The target is a phage head-tail adapter protein from Hyphomicrobiales, or possibly one domain of it. The site is a surface of β-strands and adjoining loops that mixes hydrophobic, polar and charged side chains.

Target sequence: MTARVFAPLPRILTRTFRETAPAVWLRHRDDGSTASDELVVRFHQATEEVDADGFVQQSGKPTAVCAKADALRLEPSRASGKAEAIFRNDGRDELIIDGRSYDVESCSHDGYGLLTLKLIG

The starting design, a 73-residue minibinder, meets this site with two helices: SSLKRREAKAERYLKVLNDEYERLKKTPDEPESRAKVRMLIKMIEMLIKVGGIPESKLKDHEEIKEKFEELLN

Here is the predicted structure of the unmutated complex.
């Protein structure tokens, strides 16, 4: 077994869901400044599937999971709104993960302090 | 199009990095500042290696990386 491309699909999915990575969270502010901070996330790359023609396709969006408390420690002013608004979906919040830039499409809260971010990137 | 958008994004990152440099250079020995400098160096390295910084912007990103590295010396 030489490369990840040759791994069985279930192992790829399992390994992706288990990875924790430091992200750099960029918050572009209305005054033109940008805050940058490290945010620990569990990053899940888009799921790969083989379509009917045998080509590898991505079937979902990449996601990142982080602690709500970590996000609010870095941006305390966002505690006053809904948890689902902690990350903005208008391009003003970016995550840099492993050298790649992702915008946030949506933020969901599990009710127990984890935020799940659907990413565009 | 796509190249121009990548160039604009690289310029946005360069502005962020220069602003951070100006702030972090004021407290170069503080452990929190040094940790953020190390984080930013790693981010720049990965942006150059993987993140699609266009050729026209590579020199500027290497230069700001060197400035952060000097803060750690």
């Amino acid at each position: 077994m030489t490369a990840r491309v040759f791994a069985p699909l279930p192992r790829i999915l399992t390994r992706t869901f288990r990875e924790t990575a430091p992200a750099v969270w960029l918050r572009h502010r209305d005054d033109g400044s940008t805050a940058s901070d490290e945010l620990v996330v569990r990053f899940h790359q888009a799921t790969e599937e083989v379509d009917a023609d045998g080509f590898v396709q991505q079937s979902g969006k990449p996601t990142a999971v982080c602690a709500k408390a970590d996000a609010l420690r870095l941006e305390p002013s966002r505690a006053s709104g809904k948890a689902e608004a902690i990350f903005r979906n208008d391009g003003r919040d970016e995550l840099i993960i492993d050298g790649r830039s992702y915008d946030v499409e949506s933020c969901s809260h599990d009710g127990y302090g984890l935020l799940t971010l659907k990413l565009i990137g | 199009s796509s190249l121009k958008r990548r160039e604009a994004k690289a310029e946005r990152y360069l502005k962020v990095l220069n602003d951070e440099y100006e702030r972090l250079k004021k407290t170069p020995d503080e452990p929190e500042s040094r940790a953020k400098v190390r984080m930013l160096i790693k981010m720049i390295e990965m942006l150059i290696k993987v993140g699609g910084i266009p050729e026209s912007k590579l020199k500027d990103h290497e230069e700001i990386k060197e400035k952060f590295e000097e803060l750690l010396n």

All structures and outcomes here are computed predictions, untested by experiment. Each candidate is compared with the parent, the best design up to that point.

## Candidate 1: position 37

Binder Val37, in helix 2, has no lasting contact with the target. Is predicted binding tighter, looser or the same with p.Val37Ile?

Result: Much tighter, and this candidate becomes the parent. Ile37 makes no lasting contact either, but among other shifts, binder Lys9 gains a hydrogen bond to the target's Ser101 backbone and binder Arg12 a salt bridge with target Asp103. The larger side chain may act indirectly, through the binder's own packing.

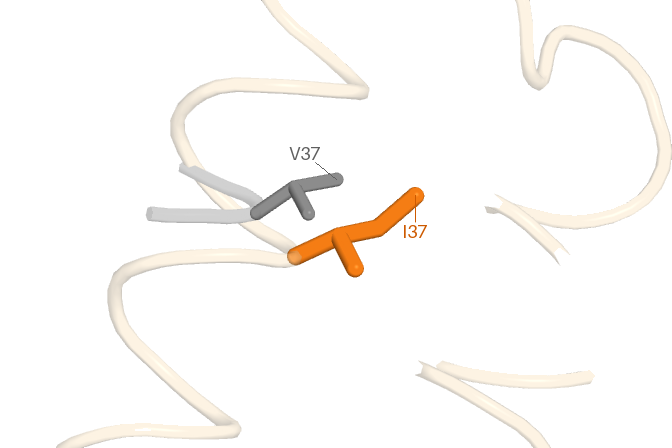
The p.Val37Ile site, with the old side chain gray and the new one orange; target residues, blue in other close-ups, are too distant to appear. Only one of the repeated predictions is pictured each time, with dashes for its possible hydrogen bonds; the text counts only contacts that most of the models share.

## Candidate 2: position 36

Binder Lys36, in helix 2, hydrogen-bonds to the target's Ser36 backbone and forms a salt bridge with its Asp37. Does p.Lys36Ser help predicted binding, hurt it, or neither?

Result: It hurts greatly. No reliable binding arrangement emerges, probably because serine lacks lysine's reach and charge.

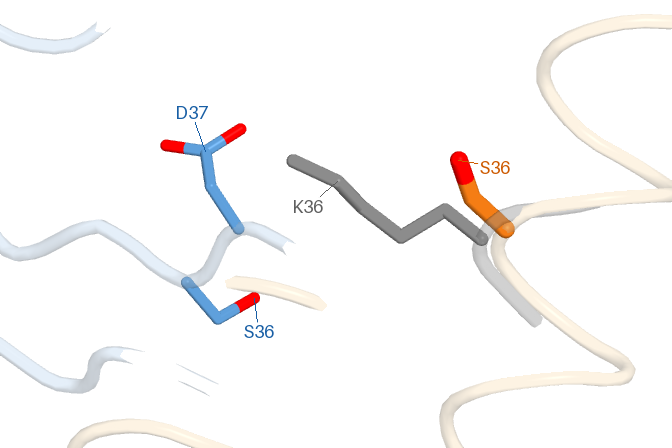
The mutation p.Lys36Ser overlaid on the parent's pose, beside target Ser36 and Asp37.

## Candidate 3: position 12

Binder Arg12, in helix 1, forms salt bridges with target Glu94 and Asp103, and backbone-mediated hydrogen bonds with target His28 and Gly91. Is modelled binding preserved, improved or reduced following p.Arg12Thr?

Result: Sharply reduced. The binder's placement becomes uncertain; short, neutral threonine presumably cannot span these partners.

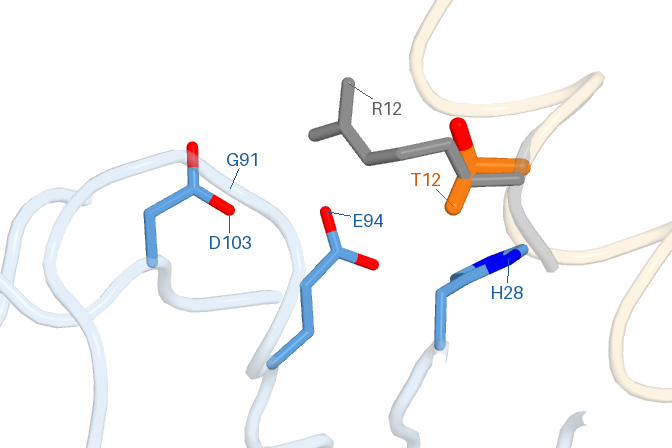
The mutation p.Arg12Thr overlaid on the parent's pose, with target His28, Gly91, Glu94 and Asp103.

## Candidate 4: position 47

Binder Leu47, in helix 2, rests against target Ile96 and Gly99. Does p.Leu47Glu reduce predicted binding?

Result: Yes, severely. No convincing complex forms, plausibly because burying a charge against a hydrophobic patch is costly.

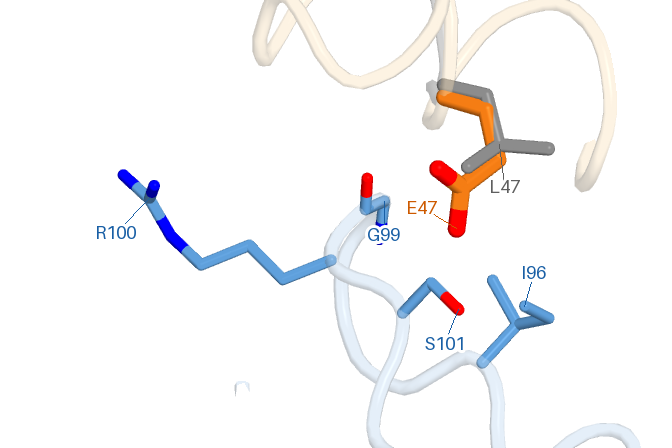
The mutation p.Leu47Glu overlaid on the parent's pose, with target Ile96, Gly99, Arg100 and Ser101.

## Candidate 5: position 50

Binder Val50, in helix 2, lies against target Gly99. What is the verdict on p.Val50Asn: tighter, looser or the same predicted binding?

Result: Tighter, and the mutation joins p.Val37Ile in the parent. Asn50 hydrogen-bonds to the backbone of target Asp98, suggesting that an amide suits this loop's polar backbone better than a hydrocarbon does.

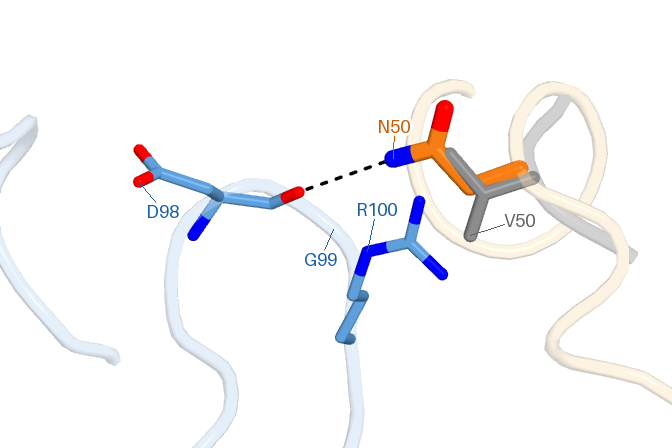
The mutation p.Val50Asn beside target Asp98, Gly99 and Arg100.

## Candidate 6: position 12

Binder Arg12 still pairs with target Glu94 and Asp103. Is p.Arg12Glu expected to help binding, hurt it, or be neutral?

Result: It hurts badly. Glu12 sits close to target Glu94, so repulsion likely replaces attraction. Binder Val16 and Asp19 also lose some packing against the target.

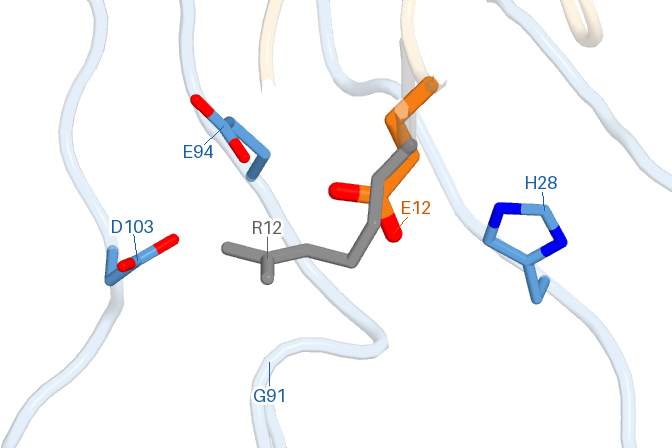
The mutation p.Arg12Glu among target His28, Gly91, Glu94 and Asp103.

## Candidate 7: position 20

Binder Glu20, in helix 1, lies against target Ser36 and hydrogen-bonds to its backbone and side chain. Does p.Glu20Asn leave computed binding preserved, improved or reduced?

Result: Greatly reduced, with no dependable placement. Asparagine is both shorter and uncharged, and may be unable to sustain those bonds.

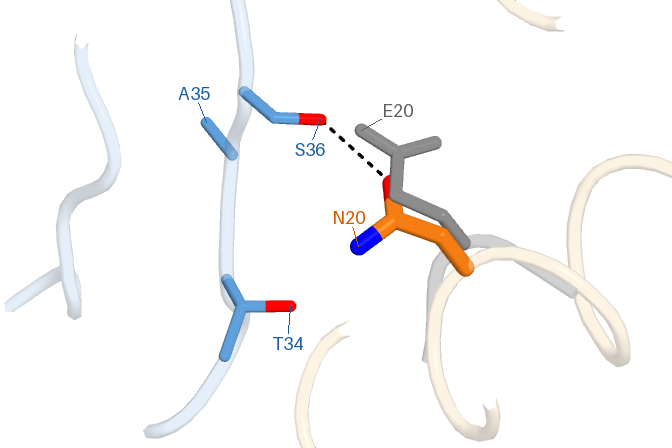
The mutation p.Glu20Asn near target Thr34, Ala35 and Ser36.

## Candidate 8: position 40

Binder Leu40, in helix 2, only grazes target Ser36. Does p.Leu40Asn weaken modelled binding?

Result: Yes, by a wide margin, and the binding mode becomes uncertain. So faint a contact does not explain this; leucine may instead support the binder's fold.

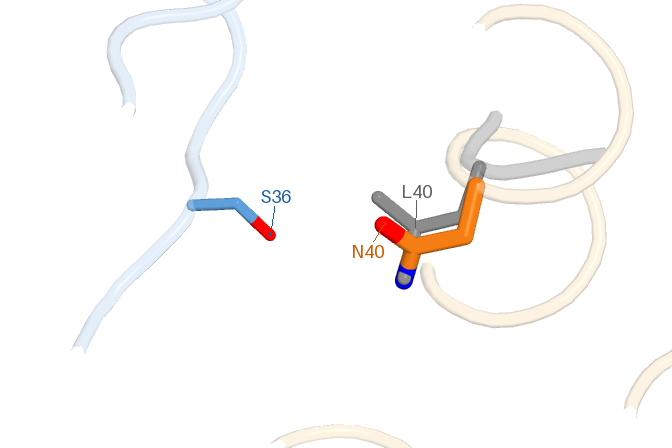
The mutation p.Leu40Asn near target Ser36.

## Candidate 9: position 47

Binder Leu47 now nestles against target Ile96, Gly99 and Arg100. Should we expect tighter, looser or unchanged binding from p.Leu47Pro?

Result: Far looser, with no trustworthy complex predicted. Proline probably sacrifices leucine's packing and distorts helix 2 as well.

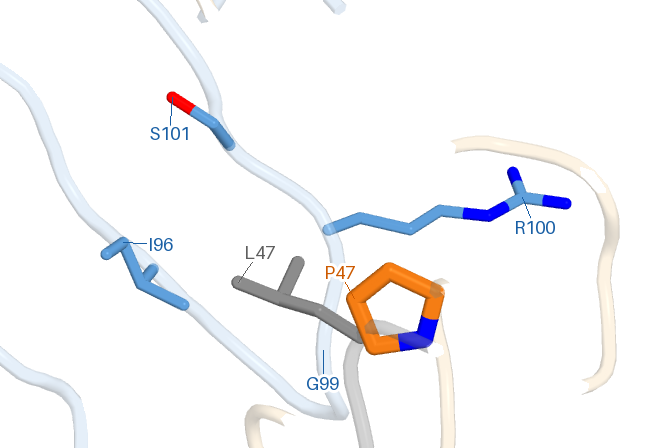
The mutation p.Leu47Pro beside target Ile96, Gly99, Arg100 and Ser101.

## Candidate 10: position 16

Binder Val16, in helix 1, fits against target Leu26, His28 and Thr34. How does p.Val16Met rate for predicted binding: helpful, harmful or neutral?

Result: Very harmful. The binder finds no clear placement. Methionine is hydrophobic too, but may be too long for this space.

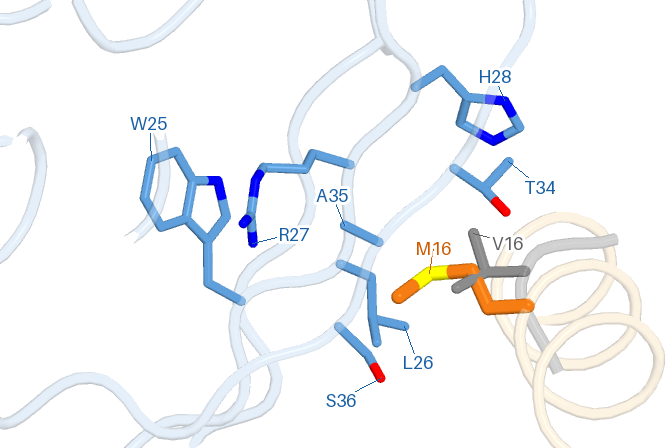
The mutation p.Val16Met overlaid on the parent's pose, with target residues including Leu26, His28 and Thr34.

## Candidate 11: position 19

Binder Asp19, in helix 1, touches target Thr34 and hydrogen-bonds to it. Is predicted binding preserved, improved or reduced after p.Asp19Thr?

Result: Strongly reduced. Thr19 keeps the packing but loses the hydrogen bond. That loss may be the cause, even though binder Glu20 picks up a bond to target Thr34.

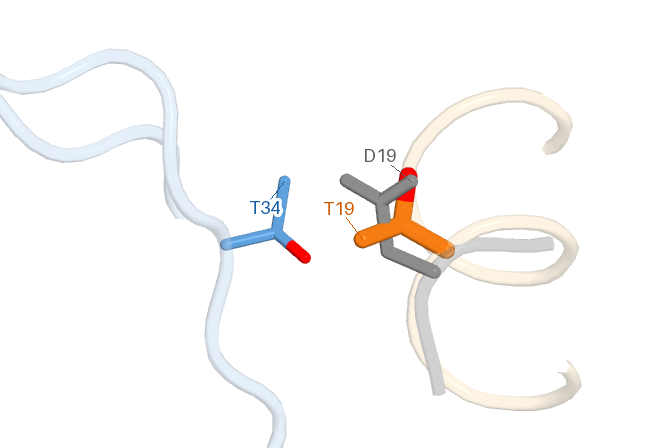
The mutation p.Asp19Thr beside target Thr34.

## Candidate 12: position 12

Binder Arg12 links target His28, Gly91, Glu94 and Asp103. Does p.Arg12Pro reduce computed binding?

Result: Yes, it does. Pro12 merely brushes target His28, so the missing arginine contacts are the likely cause. Binder Arg5 gains a hydrogen bond to the target's Ser101 backbone, though it is unclear why proline costs less than threonine.

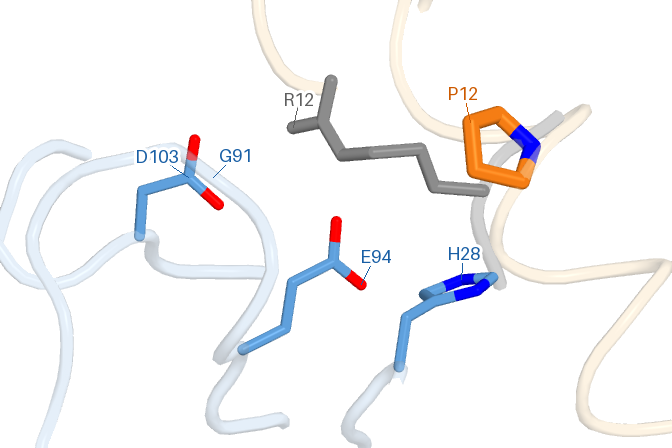
The mutation p.Arg12Pro with target His28, Gly91, Glu94 and Asp103.

## Candidate 13: position 19

Binder Asp19 holds its hydrogen bond to target Thr34. Is modelled binding tighter, looser or the same with p.Asp19Tyr?

Result: Much looser. Tyr19 lies against target Gly32 and Ser33 instead, the binder shifts, and its Arg12 loses the salt bridges to target Glu94 and Asp103. As with threonine, the Thr34 bond is gone, and the ring's bulk may drive the shift.

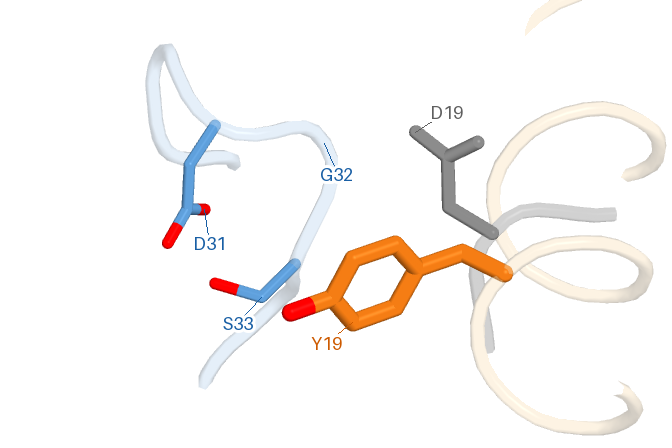
The mutation p.Asp19Tyr, with the parent overlaid on the new pose, near target Asp31, Gly32 and Ser33.

## Candidate 14: position 16

Binder Val16 sits among target Leu26, His28 and Thr34. Does p.Val16Ser help predicted binding, hurt it, or make no difference?

Result: It hurts severely, leaving no reliable arrangement. Small, polar serine probably cannot replace valine's packing. Taken with methionine, this suggests that both size and hydrophobicity matter.

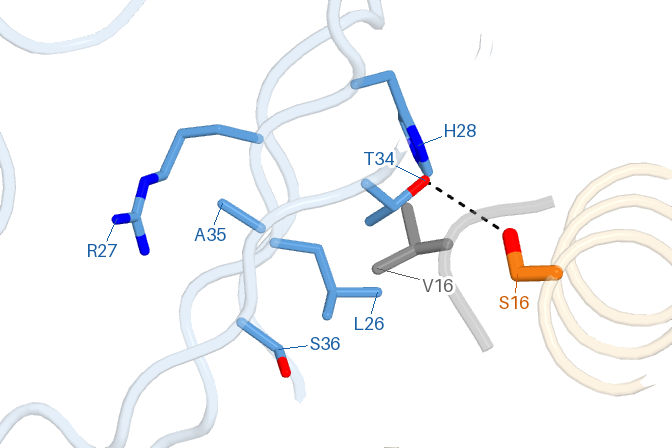
The mutation p.Val16Ser with target residues including Leu26, His28 and Thr34.

## Candidate 15: position 46

Binder Met46, in helix 2, skims target Asp98 and Gly99. Following p.Met46Asn, is computed binding preserved, improved or reduced?

Result: Roughly preserved, and the parent keeps methionine. Asn46 lightly touches target Gly99, and binder Asn50 settles against the same residue. Position 46 seems peripheral.

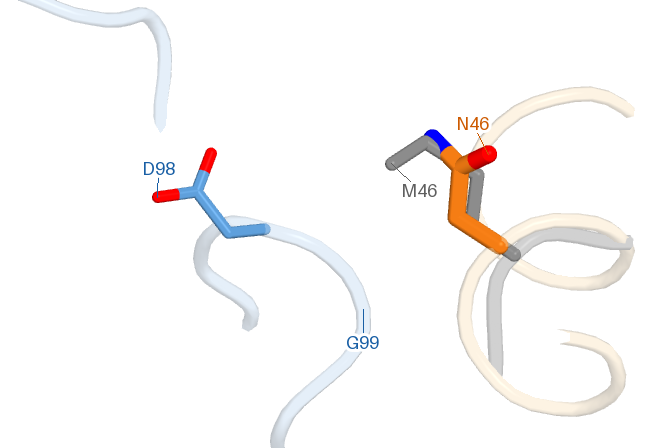
The mutation p.Met46Asn near target Asp98 and Gly99.

## Candidate 16: position 36

Binder Lys36 engages the target's Ser36 backbone and Asp37 carboxylate. Does p.Lys36Leu lower predicted binding?

Result: Yes, steeply, and no credible complex emerges. Leucine, like serine, cannot form the salt bridge, which points to a need for a long, positive side chain.

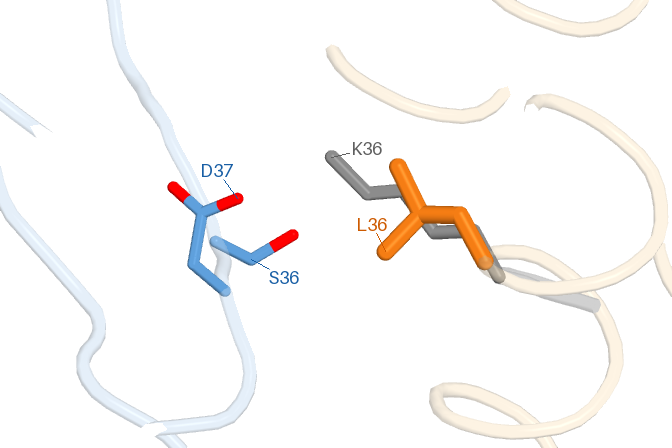
The mutation p.Lys36Leu beside target Ser36 and Asp37.

## Candidate 17: position 13

Binder Tyr13, in helix 1, rests on target Leu26, Ile96 and Ser101. What is the verdict on p.Tyr13Arg: tighter, looser or the same modelled binding?

Result: Tighter, and the mutation is carried forward. Arg13 stays against target Leu26, hydrogen-bonds to target Ser101 and takes over the salt bridge to target Glu94 from binder Arg12. Binder Asn50 loses its bond to target Asp98. Arginine likely suits this mixed surface by combining a hydrocarbon stem with a charged tip.

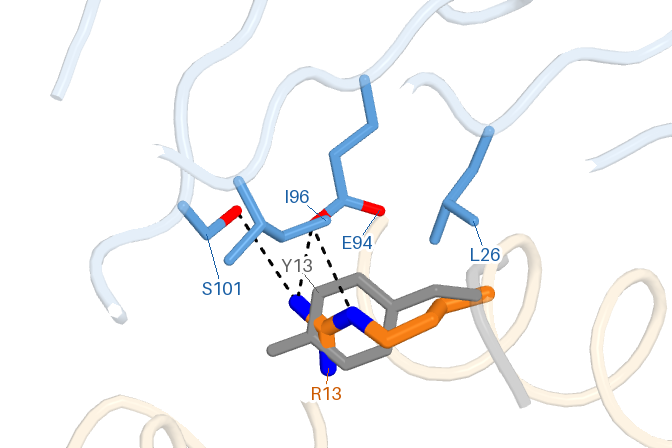
The mutation p.Tyr13Arg among target Leu26, Glu94, Ile96 and Ser101.

## Candidate 18: position 20

Binder Glu20 still bonds to the backbone and side chain of target Ser36. Is p.Glu20Asp helpful, harmful or neutral for predicted binding?

Result: About neutral, so the parent stands. Asp20 keeps only the side-chain bond, while binder Lys36 trades its salt bridge with target Asp37 for a new hydrogen bond to target Ser36. Since similarly sized asparagine fares far worse on an earlier parent, charge may matter more than length here.

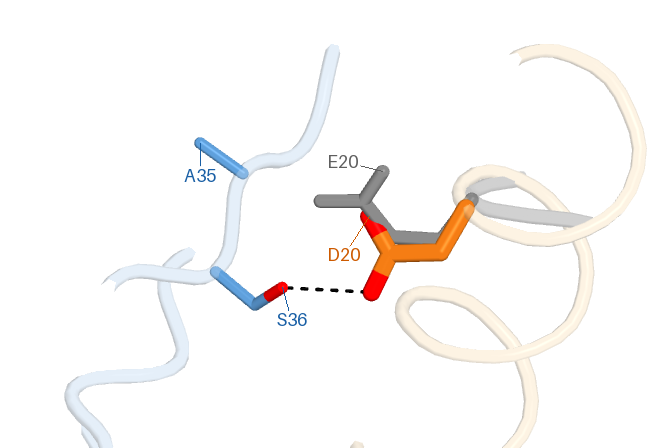
The mutation p.Glu20Asp beside target Ala35 and Ser36.

## The highest-ranked design

Candidate 17, carrying p.Tyr13Arg + p.Val37Ile + p.Val50Asn, is best overall, with a confidently modelled interface and far better predicted binding than the start.

Final sequence: SSLKRREAKAERRLKVLNDEYERLKKTPDEPESRAKIRMLIKMIEMLIKNGGIPESKLKDHEEIKEKFEELLN

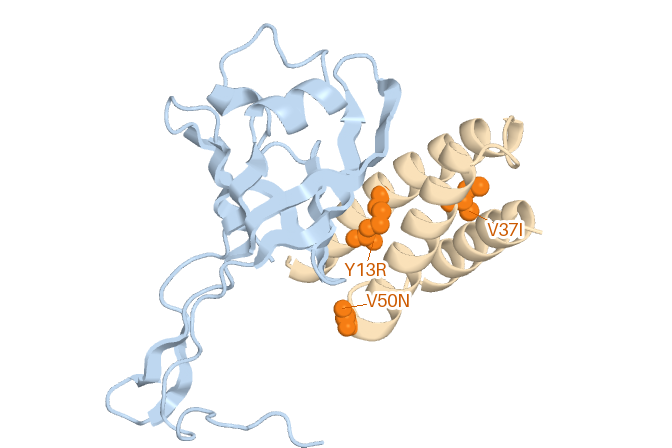
The whole final complex, with the target pale blue, the binder pale orange and side chains that differ from the start as orange spheres.

## What does this target want from a binder?

On binder helix 1, the predictions favor long, positive side chains at Lys9, Arg12 and Arg13, around the target's acidic Glu94 and Asp103, with Arg12 also reaching target His28 and Gly91. They favor compact, hydrophobic Val16 against target Leu26, and carboxylates at binder positions 19 and 20 to hydrogen-bond with target Thr34 and Ser36.

On helix 2, they favor Lys36 facing target Asp37, hydrophobic Leu47 against target Ile96, and polar Asn50 beside the target's Gly99 loop. Binder Met39 and Met43 cover target Val24, though neither is varied. Binder Ile37 and Leu40 are preferred despite little or no target contact, while position 46 tolerates asparagine.

The predictions argue against removing the charge at binder positions 12, 19, 20 or 36, placing an acid or proline at 12 or 47, making 16 longer or polar, and making 40 polar.